Editing a minibinder against a DUF503 domain-containing protein

The target is a DUF503 domain-containing protein from a Chloroflexota bacterium.

Target sequence: MYIGSCRLTFRLHGNDSLKGKRQVSRSLIERFRQRFNLAAAEVAAMDEHQRLVIGIACVSNEYSHAEEMLDKAVAFADNHNSEAELVDVERAVIAED

Starting binder: MLVEIGRAKRKLDDGSEIEVIAYGPPGEELSPDSIYAAKYVYRDANGKPLQSISPASRHKGRAYEALPPEAREALEELLQ

The two are predicted to dock like this:
Amino acid sequence: MYIGSCRLTFRLHGNDSLKGKRQVSRSLIERFRQRFNLAAAEVAAMDEHQRLVIGIACVSNEYSHAEEMLDKAVAFADNHNSEAELVDVERAVIAED
Amino acid sequence: MLVEIGRAKRKLDDGSEIEVIAYGPPGEELSPDSIYAAKYVYRDANGKPLQSISPASRHKGRAYEALPPEAREALEELLQ
Repeated sequence: MYIGSCRLTFRLHGNDSLKGKRQVSRSLIERFRQRFNLAAAEVAAMDEHQRLVIGIACVSNEYSHAEEMLDKAVAFADNHNSEAELVDVERAVIAED
Repeated sequence: MLVEIGRAKRKLDDGSEIEVIAYGPPGEELSPDSIYAAKYVYRDANGKPLQSISPASRHKGRAYEALPPEAREALEELLQ
């Protein structure tokens, strides 16, 4: 069994409120869940207006499939829009037998 | 666009292996500041991947700083 995970850090240019950040966060998380079939949540920087940290995760029976799911999600996150610039990524795939 | 700028392997004391691949802009030499992404993979003695981690950052040097000591040591042999 392989578990894929990714920590995505975004910068939110021009955002000045937690309400505005929550709107961006919910939109991204919904897309990760529905379009990419990933577990997703905001996992850090909860009180920062211009920094958003989203964690995503998946499970697969194949190492390469877990990597492919994460690759697609990162590509989407990197091309999303100018409101949320992807600045840091940390992906992992772990064998859990 | 990022391309492979360095690759190294190191055997660990327990017989497992770490392989690290560094990525940077085309034409740049391997250095801590030219690494914008990396991948390091731990494999057992039979070559089965046990764990992979792939840090990336738009900020100079941050992906290198995210590497564990054994991955940095493997890459430092190339910096000689």

Every structure and outcome here is a computational prediction, judged at the binding interface, and none has been measured.

In trial 1, the binder carrying R58N shows about the same predicted affinity as its parent, the starting design. In a binder loop, Arg58 forms salt bridges with target Asp78 and Glu85, packs against Glu85 and Val87, and hydrogen-bonds to the backbone of Leu86 and Val87. The shorter, neutral Asn only grazes Val87 and Asp88. Binder Ala56 and Arg62 also lose bonds, while Ser52 gains one to target Glu67. The contacts don't explain why these losses cost so little. The parent stays.

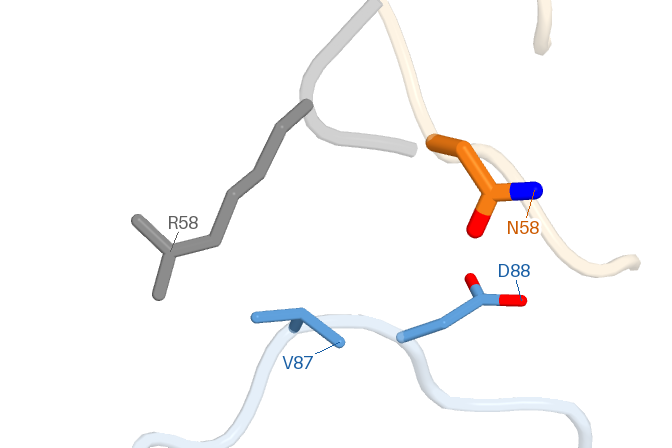
R58N near target Val87 and Asp88, with the old binder overlaid on the new pose, the old side chain gray, the new one orange and target residues blue. Only one of the repeated predictions is pictured each time, with dashes for its possible hydrogen bonds; a bond that most other predictions lack is treated as absent in the text.

Trial 2 is I53D+P55I+R58H, and binding probably deteriorates sharply. The variant has no reliable pose. In the parent, binder Ile53 rests on target Glu90 and Pro55 brushes Val89 and Glu90, both from the fourth strand, which pairs with a target strand. Asp53 might be repelled by Glu90, and His58 is a poor substitute for Arg in a salt bridge, but the edits can't be separated. All are dropped.

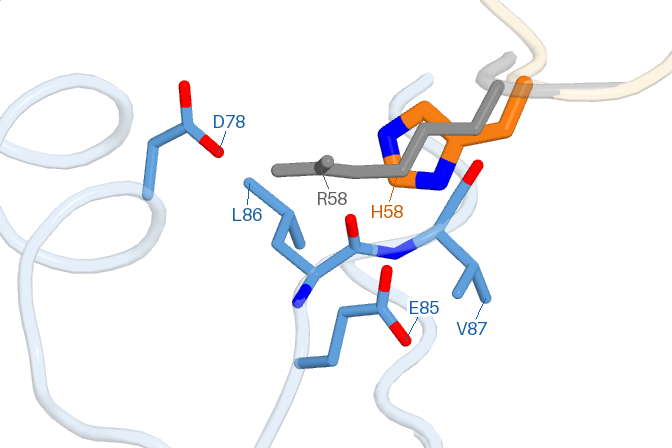
R58H overlaid on the parent's pose, with target Asp78, Glu85, Leu86 and Val87.

With S52R in place in trial 3, the target is predicted to be engaged less well than by the parent. Binder Ser52 pairs its backbone with target Val93, and both packs against and hydrogen-bonds to Tyr63 on a target helix. The Arg variant can't be placed with confidence. I infer that the space between strand and helix suits a small side chain, even with acidic Glu67 nearby. Ser stays.

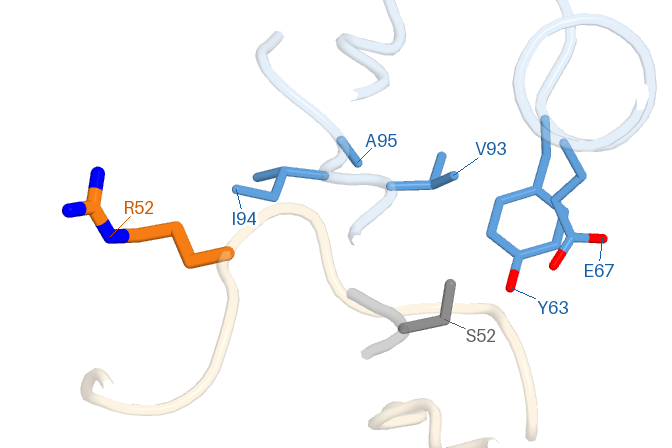
S52R overlaid on the parent's pose, with target Tyr63, Glu67, Val93, Ile94 and Ala95.

Trial 4 applies A56R, which is predicted to benefit binding. Binder Ala56, on the pairing strand, offers just a backbone hydrogen bond to target Val89. Arg keeps it, packs against Val89 and reaches Asp78 on the helix for a salt bridge. Its hydrocarbon stem and charged tip plausibly suit this mix of nonpolar and acidic neighbors. Binder Ser54 gains a hydrogen bond to target Arg91, though Lys39 now sits near that like charge. This becomes the parent.

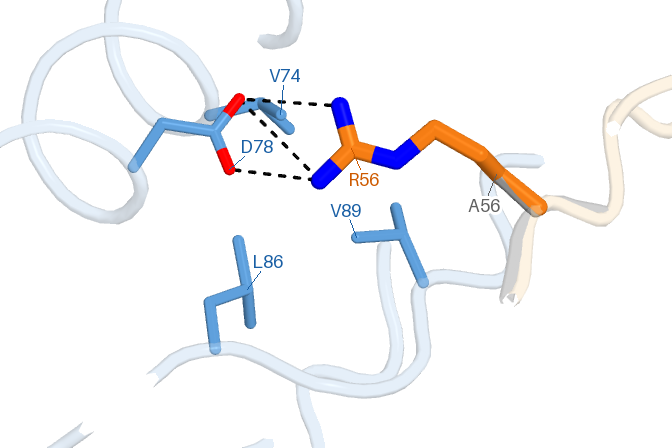
A56R with target Val74, Asp78, Leu86 and Val89.

For trial 5, L50I+Q51K+R58K, the binding outlook is likely positive. Binder Ile50 keeps Leu's backbone bond to target Ala95, while Lys51 has only a light touch on Val93 and Ile94, where Gln packed against Ile94. Arg58 no longer bridges to Asp78 in this parent, and Lys reproduces its Glu85 salt bridge, packing and Val87 backbone bond. Binder Ile53 adds packing on target Ala92. Such modest shifts don't single out a cause, and all three edits carry forward.

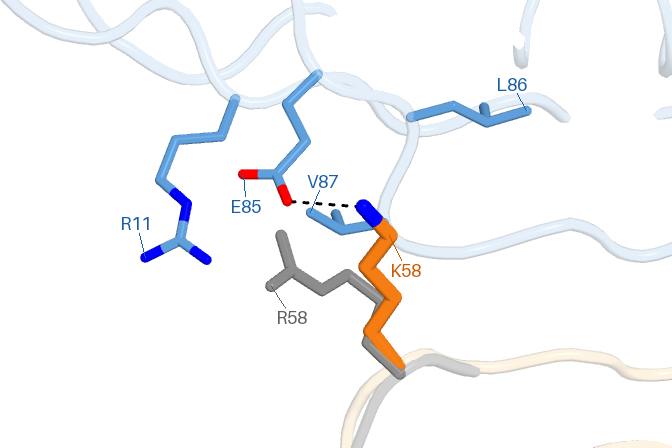
R58K with target Arg11, Glu85, Leu86 and Val87.

In trial 6, the binder carrying K48R+I53S shows a large predicted loss of affinity. Lys48, in the loop before the pairing strand, forms a salt bridge with target Asp97, whereas Arg finds no stable partner despite its matching charge. Ser53 trades Ile's packing on target Glu90 and Ala92 for a hydrogen bond to the Val89 backbone. Binder Pro49 also loses a backbone bond to target Tyr2. Either edit could be responsible, and neither is kept.

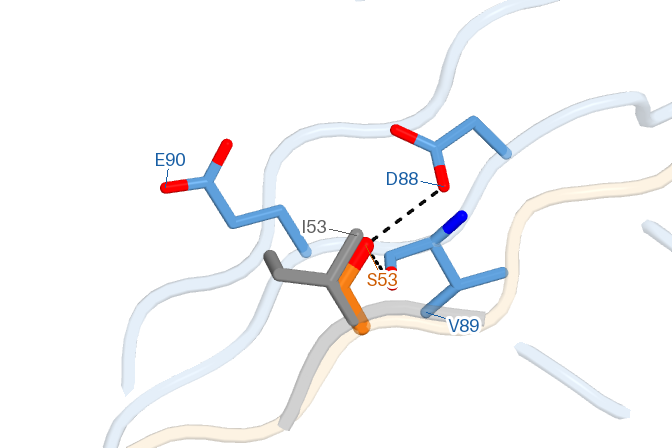
I53S near target Asp88, Val89 and Glu90, with the old binder overlaid on the new pose.

Trial 7 is S52T+R56Q+R62V, and binding probably becomes much weaker. Binder Thr52 retains Ser's contacts with target Tyr63 and Val93. Gln56 keeps the backbone bond to Val89 but loses the packing and the Asp78 salt bridge. On the binder's first helix, Val62 hardly reaches target Asp88, which Arg62 had bridged. The missing charge pairs seem the likeliest cause, though no edit is isolated. The parent stands.

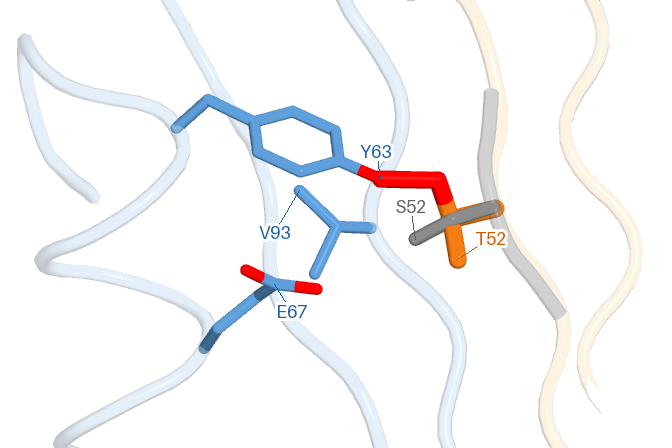
S52T with target Tyr63, Glu67 and Val93.

With S52Y+I53S+K58R in trial 8, modelled engagement of the target is far worse than the parent's, and no dependable pose emerges. Tyr puts a bulky ring where binder Ser52 fits against target Tyr63, and Ser53 removes the side chain that packed on Glu90 and Ala92. Arg58 was present in earlier parents, so I suspect the other two edits more. None carries forward.

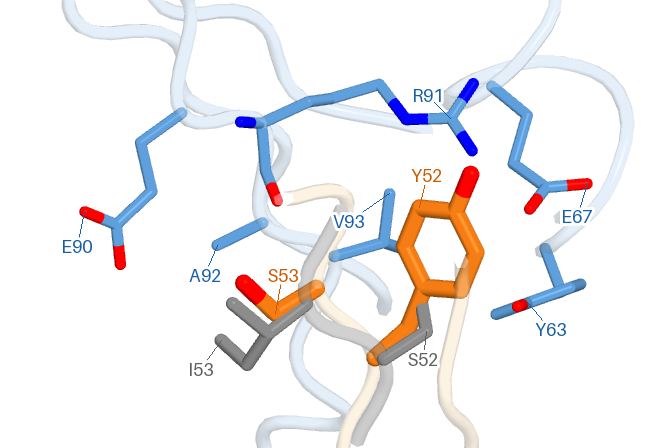
S52Y and I53S overlaid on the parent's pose, with target Tyr63, Glu67 and Glu90 through Val93.

Trial 9 applies P49K+R56F, which is predicted to be very detrimental to binding. In the binder loop, Lys49 still packs on target Tyr63 but lacks Pro's backbone bond to Tyr2. Phe56 retains packing and backbone pairing with target Val89, yet cannot form a salt bridge with Asp78. Packing by binder Ser52 and Ile53 also fades. Nonpolar contact alone may be insufficient at 56, though the Pro49 edit clouds that reading. Both are discarded.

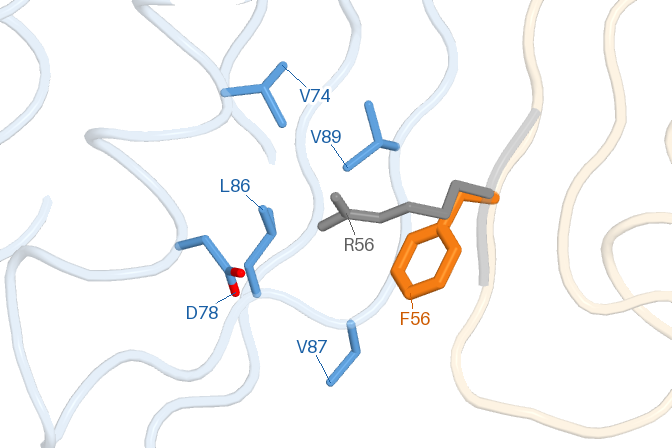
R56F with target Val74, Asp78, Leu86, Val87 and Val89.

For trial 10, K39R+R56S, the binding outlook is likely strongly negative. On the binder's third strand, Arg39 preserves Lys's salt bridge with target Glu67 and avoids its close approach to Arg91. Ser56 keeps just the backbone bond to Val89, being too short to reach Asp78. Binder Pro49, Ile53 and Ser54 lose contacts too. Position 56 looks the likelier source of the loss, and the parent is unchanged.

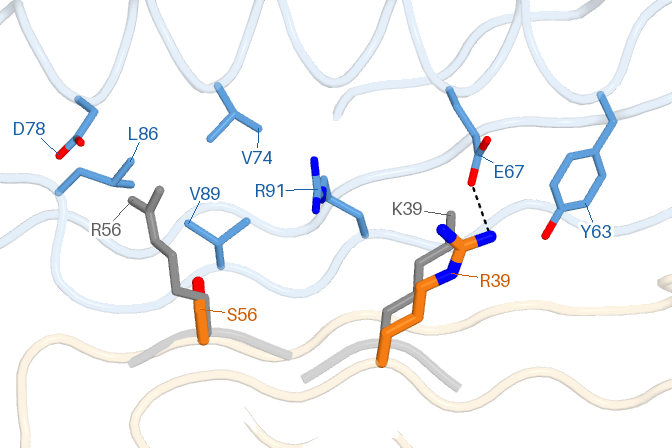
R56S and K39R with target Tyr63, Glu67, Val74, Asp78, Val89 and Arg91.

In trial 11, the binder carrying S54Q+K58M shows lower predicted affinity than the parent. Binder Gln54 still pairs with and packs on target Arg91, but loses Ser's additional hydrogen bond. Met58 preserves Lys's packing and backbone bond without the Glu85 salt bridge, and binder Ile53 loses its packing. Since Asn58 was tolerated in the starting design, the missing charge is an uncertain explanation. Neither edit is retained.

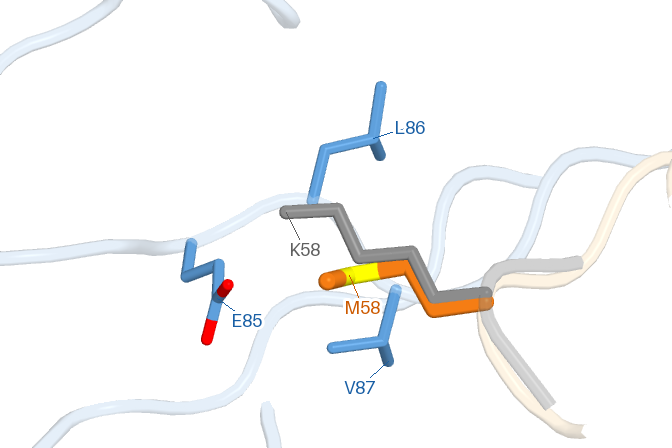
K58M with target Glu85, Leu86 and Val87.

Trial 12 is S57Q, and binding probably falls off steeply. Binder Ser57, at the end of the pairing strand, hydrogen-bonds to target Asp88, and the Gln variant yields no trustworthy pose. Gln can also donate hydrogen bonds, so my inference is that this spot needs Ser's short reach as well as a polar group. Ser57 stays.

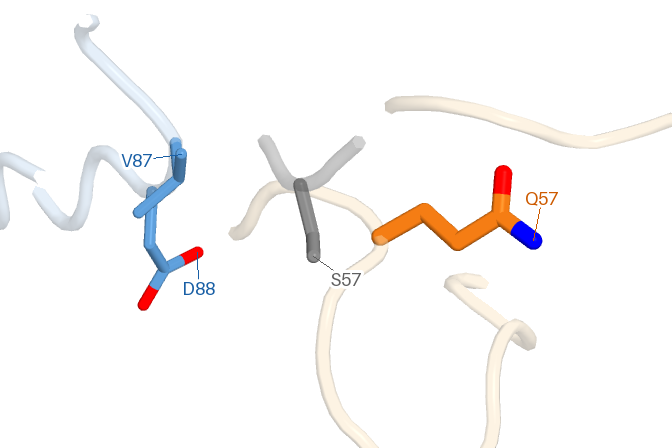
S57Q with target Val87 and Asp88.

With Y42F+I53V in trial 13, the target is predicted to be engaged far better than by the parent. Neither Tyr nor Phe at 42, on the binder's third strand, makes lasting contact with the target. Val53 only skims target Arg91 and Ala92, where Ile packed on Glu90 and Ala92. Binder Ser52 gains a hydrogen bond to Glu67 and Lys39 is no longer close to Arg91, while Ser54 loses its extra bond. These contacts don't readily explain so large a gain, though the strand may seat better. Both edits enter the new parent.

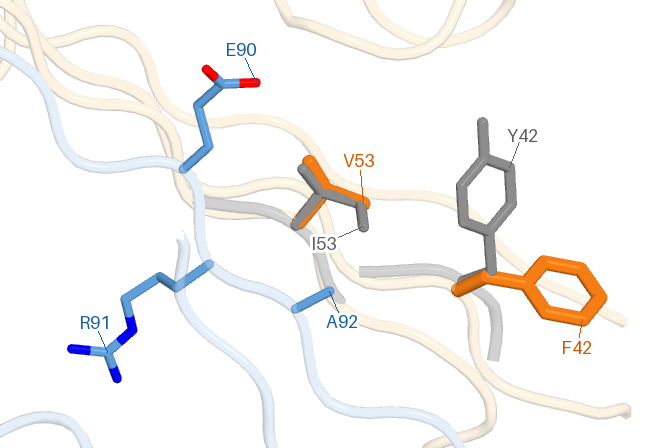
I53V and Y42F with target Glu90, Arg91 and Ala92.

Trial 14 applies K39T+P49T+V53E, which is predicted to harm binding. Binder Lys39 by now only brushes target Tyr63 and Glu67, and Thr makes no stable contact. Thr49 keeps Pro's contacts with Tyr2 and Tyr63, and Glu53 touches the target as lightly as Val did. Binder Ser52 loses its bond to Glu67. Making the binder more negative may suit this acidic surface poorly, but the contacts offer little evidence. The parent is kept.

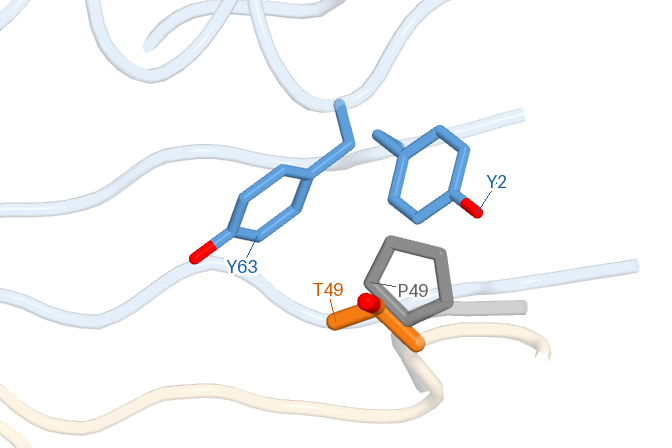
P49T with target Tyr2 and Tyr63.

For trial 15, P49A+R56K+S57G, the binding outlook is likely much poorer, with no credible pose. Ala49 frees a binder loop that Pro constrains beside target Tyr2 and Tyr63. Lys56 keeps the charge but has less reach toward Asp78, and Gly57 removes the hydroxyl that bonds to Asp88. Added flexibility could contribute, so this doesn't show whether Lys alone can replace Arg56. The set is dropped.

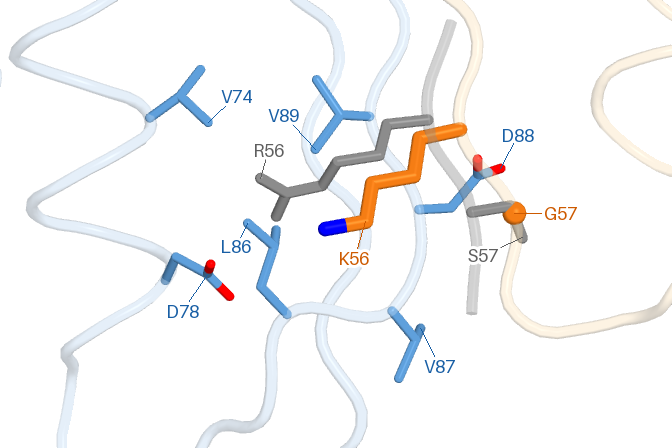
R56K and S57G with target Val74, Asp78 and Leu86 through Val89.

In trial 16, the binder carrying S52R+R56V shows a major drop in predicted affinity and can't be positioned reliably. Arg replaces binder Ser52, which here bonds to target Tyr63, Glu67 and the Val93 backbone, and Val56 has no charge to offer Asp78. S52R was unfavorable alone in an earlier parent, so it probably contributes again. Neither edit stays.

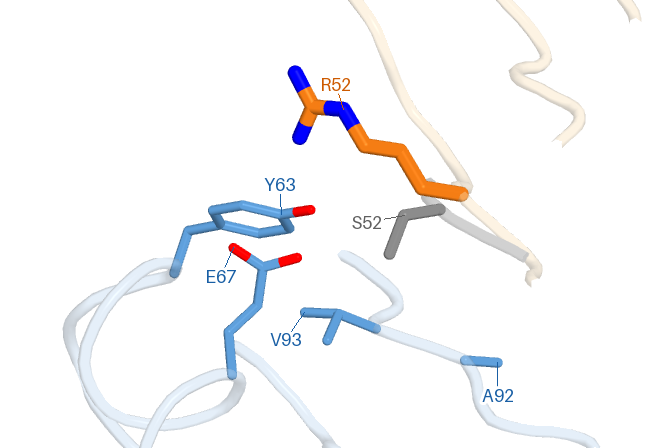
S52R with target Tyr63, Glu67, Ala92 and Val93.

Trial 17 is K48F, and binding probably deteriorates severely. Binder Lys48's salt bridge with target Asp97 disappears, Phe finds no steady contact in exchange, and Ser52 loses its bond to Glu67. Together with the earlier Arg48 variant, which also lost the bridge, this suggests that Lys helps anchor this end of the strand. The edit is dropped.

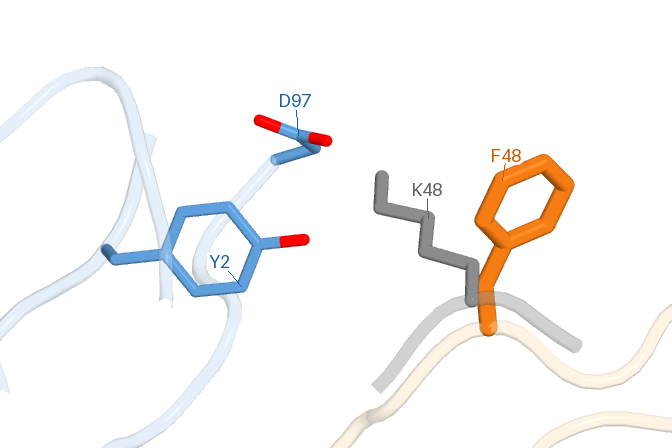
K48F with target Tyr2 and Asp97.

The best design overall comes from trial 13 and carries Y42F+L50I+Q51K+I53V+A56R+R58K. It is predicted to bind far better than the starting design, with a confidently modelled interface.

Final binder: MLVEIGRAKRKLDDGSEIEVIAYGPPGEELSPDSIYAAKYVFRDANGKPIKSVSPRSKHKGRAYEALPPEAREALEELLQ

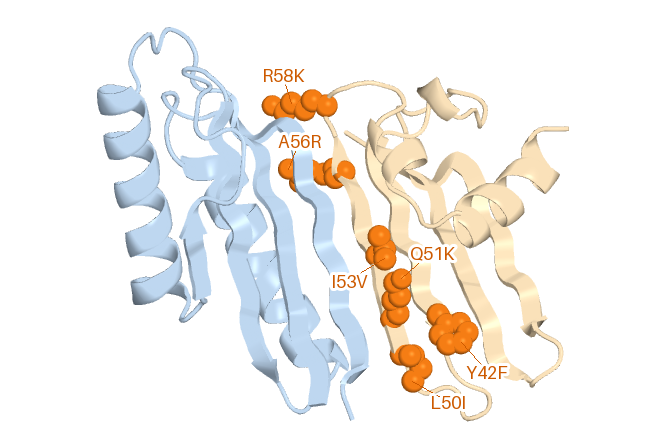
The final complex, with the target pale blue, the binder pale orange and the side chains that differ from the start as orange spheres.

The predictions favor a binder that lays a strand along the target's own, with binder positions 50, 52, 54, 56 and 58 pairing with the backbone of target Ala95, Val93, Arg91, Val89 and Val87. Around that strand they favor positive side chains facing the target's acids: Lys48 for Asp97, Arg56 for Asp78, Lys58 for Glu85 and Arg62 for Asp88. Single edits support Lys48 and Arg56 most clearly. Position 58 appears more forgiving, and Arg62, which also lies near the like charge of target Arg51, was never changed alone.

They also favor small hydroxyl side chains at binder 52, against target Tyr63 and Glu67, and at 57, against Asp88. On evidence from combined edits only, they lean toward Pro49, Ser54 and a branched nonpolar residue at 53, with Val53 alongside Phe42 faring best. They argue against bulk at 52, a longer side chain at 57, polar or acidic residues at 53, and anything that gives up the salt bridges from 48 or 56.